# Substitutions in a minibinder against ribonuclease VapC

Target, ribonuclease VapC: MRGWLLDTNVISELRKARADPGVLAFVEAQPGELLYVTEITFGEIRYGIERLDAPSQRTDLNLWLDRTVRPLFAGRILPVSEDVIVRWKTMVVDGQKRGHTFGQPDLFIAAIAALEDLVVVSRDTLHFVEAGVPVFDPWRGKLHAAGKVRALKSPVRAEDVAKILSARATRR

Starting minibinder: MKYFQRLVAHSQARRMLKQGKSEEEIREILSELFSYSKSLSKEKIDKIIDKAIEDVKAGKTNFAHVRNYDD

All structures and binding effects described here are computational predictions, not experimental measurements.

## F4V + L33P

F4V + L33P is predicted to leave the binder's hold on the target looser than that of the parent sequence. F4, in the binder's first helix, lies against target I11, L14, R15, W64, T68 and L72, whereas the smaller valine reaches only L14 and T68. In the second helix, proline loses the contact of L33 with target P71, and neighbouring hydrogen bonds to target R67 disappear. Either an underfilled pocket or a disturbed helix could be responsible.

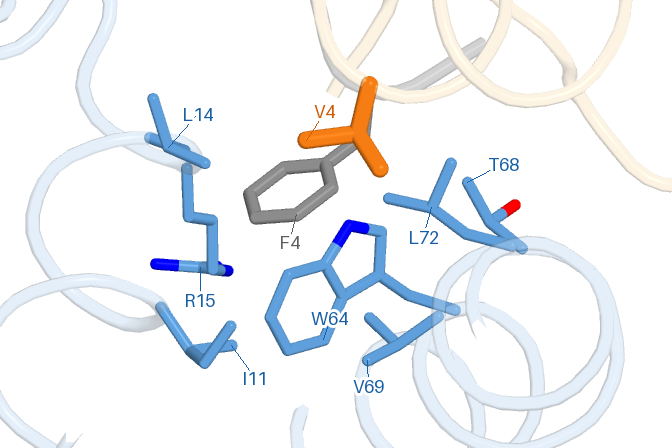
F4V near target I11, L14, W64 and L72, with the old side chain gray, the new one orange and target residues blue. These views use one predicted model apiece and draw its polar contacts as dashes; the description keeps to bonds found in a majority of the models.

## R67H

For predicted binding to the target, R67H is detrimental. The arginine, in the binder's C-terminal loop, rests on target L24 and forms a salt bridge with target E28. Histidine, shorter and mostly uncharged, only grazes E28, suggesting that reach and positive charge matter here.

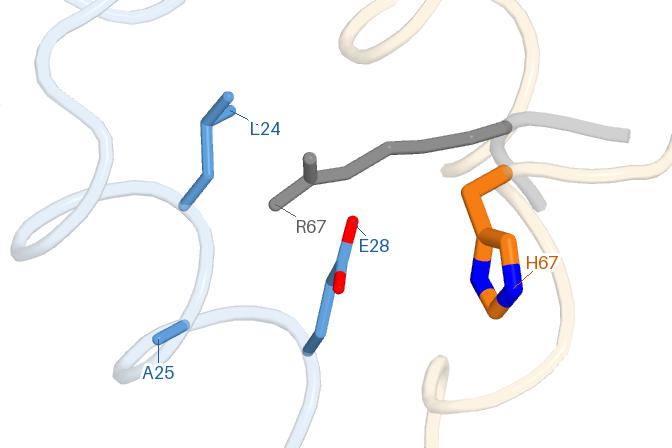
R67H with target L24, A25 and E28.

## Y3W

The computed outcome of Y3W for target engagement is a large loss. Y3, early in the first helix, contacts target L14, L24 and E28 and hydrogen-bonds to E28. Tryptophan retains only L24, with which binder R67 loses contact. The bulkier ring probably fits poorly, and it lacks the tyrosine hydroxyl.

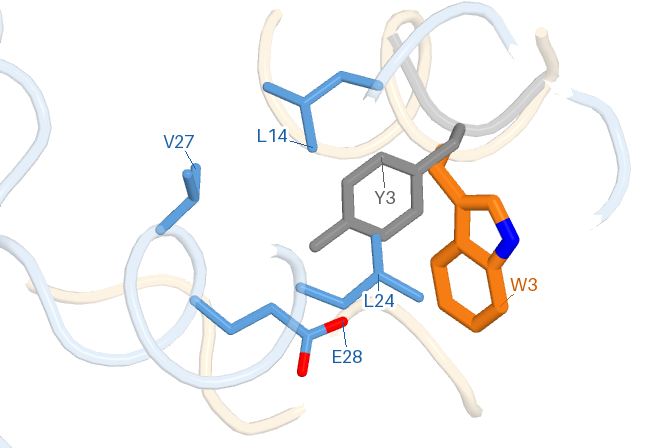
Y3W with target L14, L24, V27 and E28.

## F4Y + V8I

The prediction for F4Y + V8I is severely impaired binding. In the parent sequence, F4 and V8 sit one helical turn apart and share target T68 and L72. Both substitutions add bulk, so crowding is plausible, but this design cannot be placed reliably on the target and offers no contacts to confirm it.

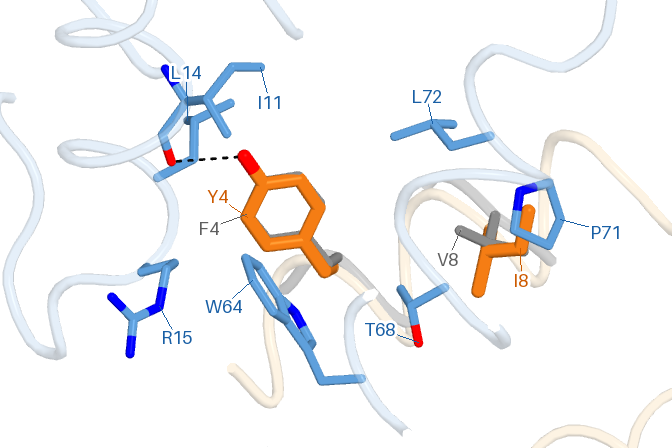
F4Y and V8I among target I11, L14, W64, T68, P71 and L72.

## M1I + L33Q

M1I + L33Q loosens the modelled hold on the target. The binder's N-terminal methionine touches target W64 and shares a backbone hydrogen bond with target R15; isoleucine makes no lasting contact. Glutamine at binder position 33 hydrogen-bonds to the backbone of target R67 but gives up target P71, as does binder Q12. Lost nonpolar contact at either site may outweigh the new bond.

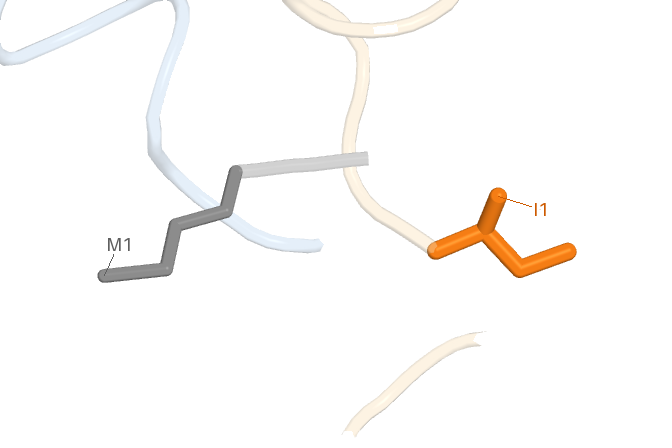
M1I, with the old binder laid onto the new pose and no target residue close enough to draw.

## R14F

As far as binding goes, R14F is expected to be beneficial. This first-helix arginine forms a salt bridge with target E33, while phenylalanine simply lies against that residue. Binder S11 gains a hydrogen bond to the backbone of target L72, and binder R15 reaches target A74. Closer seating of the helix may more than repay the lost charge pair. This design becomes the parent sequence.

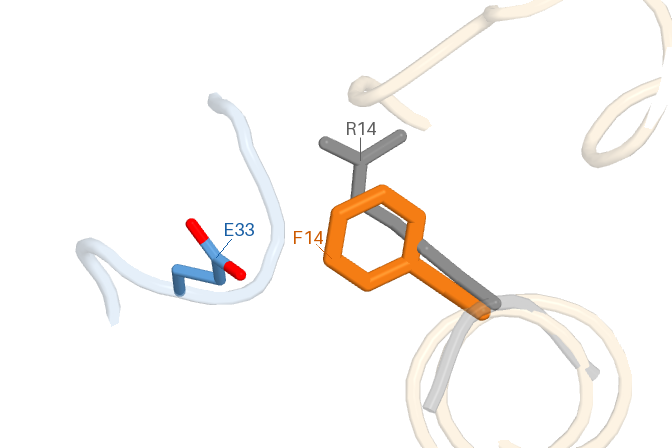
R14F beside target E33.

## F4Y + F63L

The predicted result of F4Y + F63L is a large loss of engagement. Y4 keeps the contacts of F4 and adds a hydrogen bond to the backbone of target I11. In the binder's C-terminal loop, leucine loses the ring's contacts with target V27 and G32, although backbone bonding to E28 persists and extends to Q30. Binder N62 also leaves target A29 and Q30. The contacts point toward a poorly anchored loop, but neither substitution is isolated.

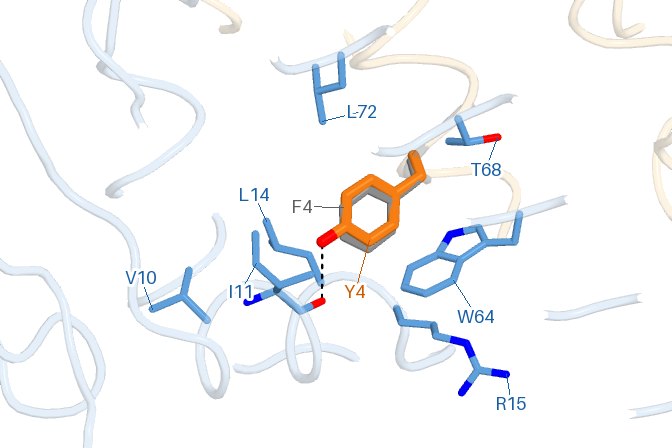
F4Y among target V10, I11, L14, R15, W64, T68 and L72.

## F4Y + Q5E

Modelling of F4Y + Q5E indicates improved binding. Y4 again bonds to the backbone of target I11 and now also touches target V69. Next along the helix, E5 settles against target T68, which Q5 only brushes. Binder L33 gains a backbone hydrogen bond with target R67, while S35 and Y36 lose their bonds to target R67 and T68. The gains apparently prevail, and both substitutions enter the parent sequence.

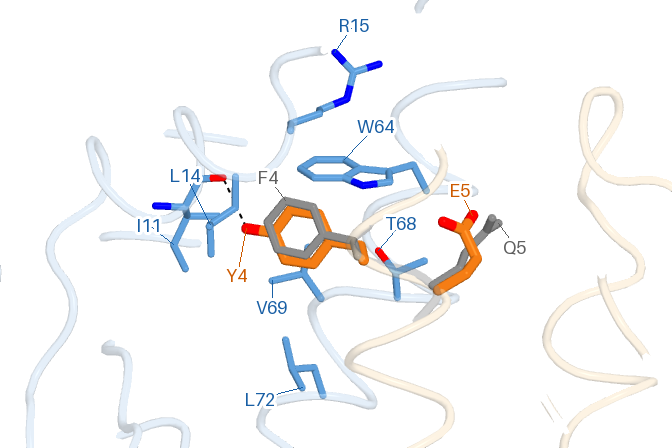
F4Y and Q5E with target I11, L14, W64, T68, V69 and L72.

## Y3N + F63N

Y3N + F63N leaves the predicted hold much looser. In the parent sequence, these two binder rings cover target L14, L24, V27, E28 and G32 between them. Small, polar asparagines would cover this partly nonpolar surface poorly, though no dependable arrangement of the complex emerges to show which loss matters more.

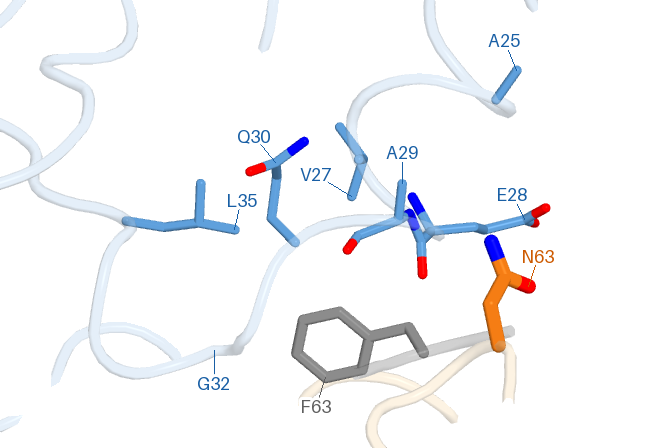
F63N near target V27, E28, G32 and L35, with the variant laid onto the earlier design's pose.

## M1I + F14L

For computed binding, M1I + F14L is detrimental. Neither residue at binder position 1 now touches the target consistently. L14 loses the contact of F14 with target E33, binder S11 loses its bond to target L72, and binder Y4 and L33 each shed a contact. This is consistent with the ring helping to seat the helix, although M1I may contribute.

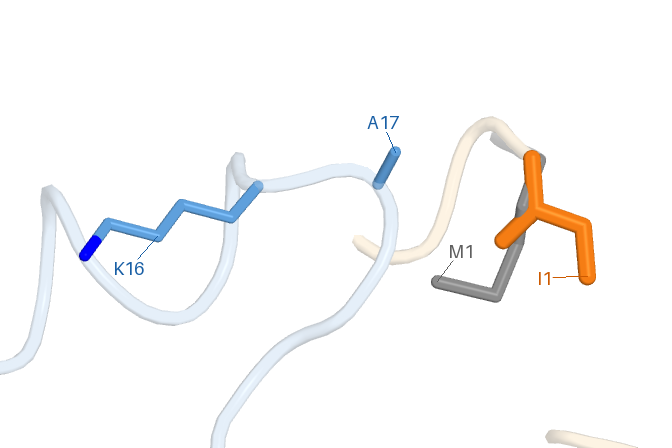
M1I near target K16 and A17.

## Q12S + K38E

The expected outcome of Q12S + K38E is a loss. Q12, in the first helix, rests on target P71 and bonds to its backbone, which serine is probably too short to do. K38, in the loop after the second helix, pairs with target D60; glutamate brings a like charge and makes no stable contact. A new bond from binder S11 to target R76 evidently does not compensate.

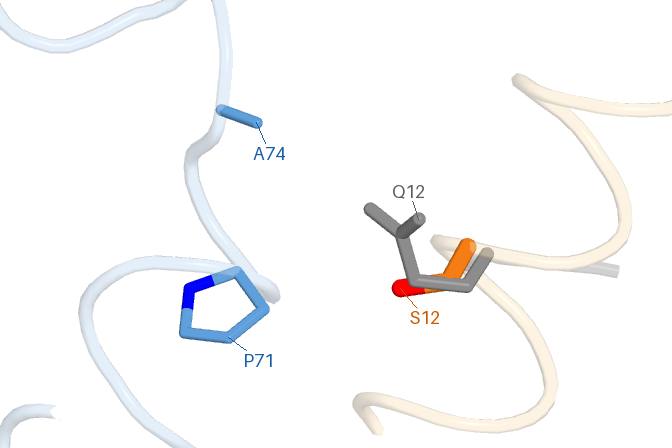
Q12S beside target P71 and A74.

## Y4F

The prediction for Y4F is impaired binding. Removing the hydroxyl costs the hydrogen bond to the backbone of target I11 and the contact with target V69, although binder V8 regains contact with target P71. In this background, with E5 and V8 present, the hydroxyl appears useful.

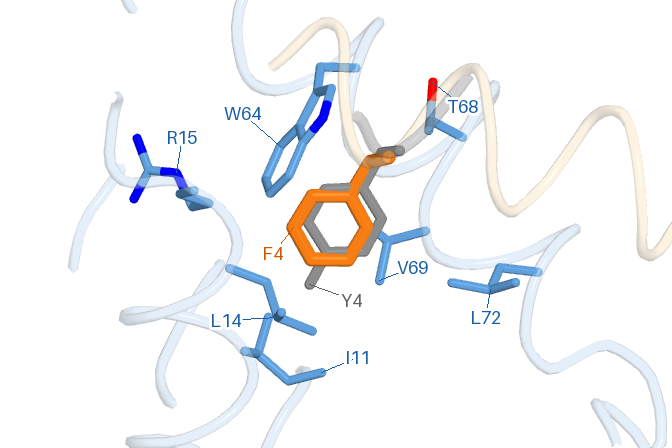
Y4F among target I11, L14, R15, W64, V69 and L72.

## Y4F + V8A

Y4F + V8A tightens the modelled hold. F4 gives up the same hydrogen bond and its contacts with target T68 and V69, while A8 still touches target T68 and L72. Binder S11 gains contact with target L72 and a bond to target R76, and binder E32 forms a salt bridge with target R67. Because Y4F alone is unfavorable, the predicted gain depends on V8A, whose smaller side chain may let the helix settle closer. Both substitutions pass into the parent sequence.

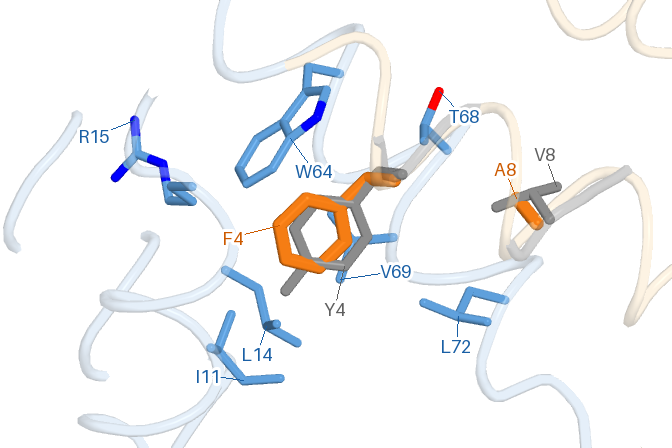
Y4F and V8A with target I11, L14, W64, T68 and L72.

## A8K + L33K

For predicted binding, A8K + L33K is strongly detrimental. In the parent sequence, A8 faces target T68 and L72, and L33 lies on target R67 and P71. Lysines would put long, charged chains into close packing beside a positive target residue. That explanation is tentative, since the design finds no well-defined position on the target.

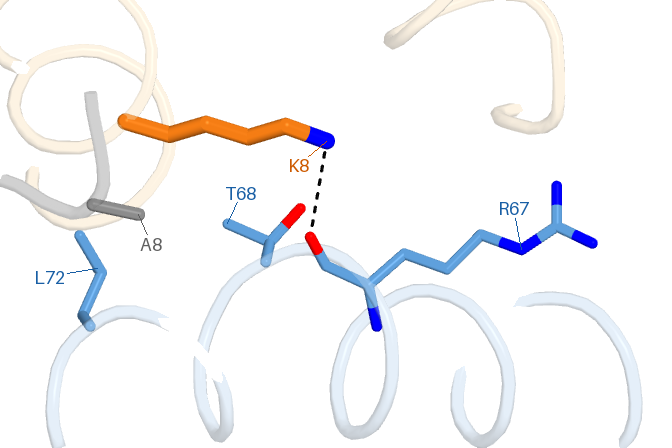
A8K with target R67, T68 and L72.

## Y3G + F4Y

The computed outcome of Y3G + F4Y is a large loss. Glycine abandons all the contacts of Y3 and may also destabilize the start of the helix. Y4 bonds to the backbone of target I11 but lies against only L14, W64 and L72, and binder F14 loses target E33. Since tyrosine at position 4 is accommodated in another design, the missing Y3 ring is the likelier cause.

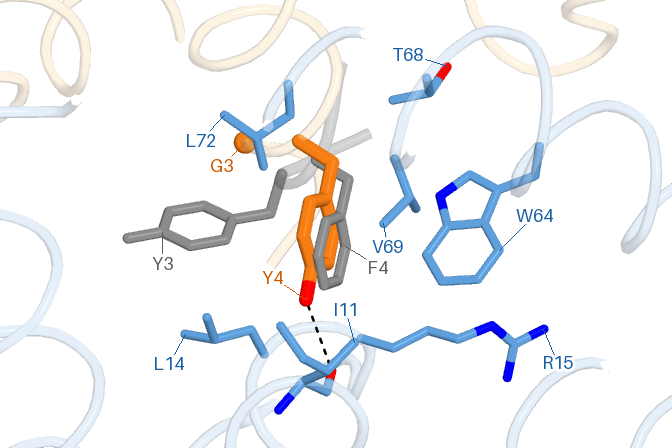
F4Y and Y3G, with target I11, L14, R15, W64, T68 and L72.

## What VapC asks of a binder

The best design comes from Y4F + V8A and differs from the start by Q5E + V8A + R14F. Its predicted binding is far better, and its interface is modelled with confidence.

Final sequence: MKYFERLAAHSQAFRMLKQGKSEEEIREILSELFSYSKSLSKEKIDKIIDKAIEDVKAGKTNFAHVRNYDD

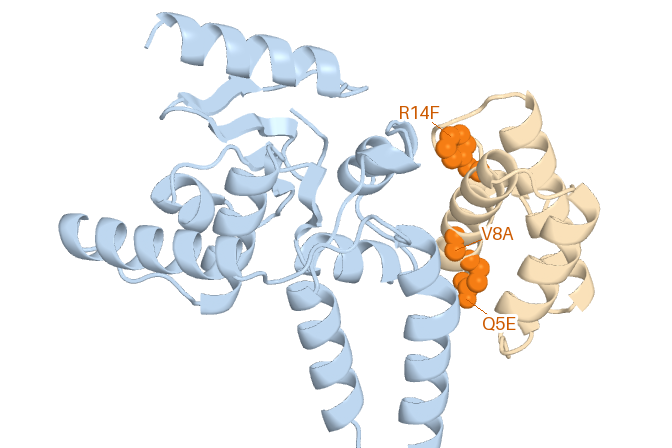
The final complex, with the target pale blue, the binder pale orange and side chains that differ from the start as orange spheres.

The predictions favor a first helix anchored by two aromatic residues: Y3, bonded to target E28, and phenylalanine or tyrosine at position 4, depending on its neighbours, among target I11, L14, W64 and L72. They favor alanine at binder position 8, facing target T68 and L72, and phenylalanine over arginine at position 14, beside target E33. Binder R67 supplies a long, positive partner for target E28.

Support for other binder positions comes only from paired substitutions: E5 on target T68, Q12 and the nonpolar L33 on target P71, K38 opposite target D60, and the F63 ring over target V27 and G32. The predictions argue against replacing Y3 with larger or smaller residues, removing the rings at positions 4 and 63, adding bulk at position 8, placing proline or polar residues at position 33, and reversing the charge at position 38.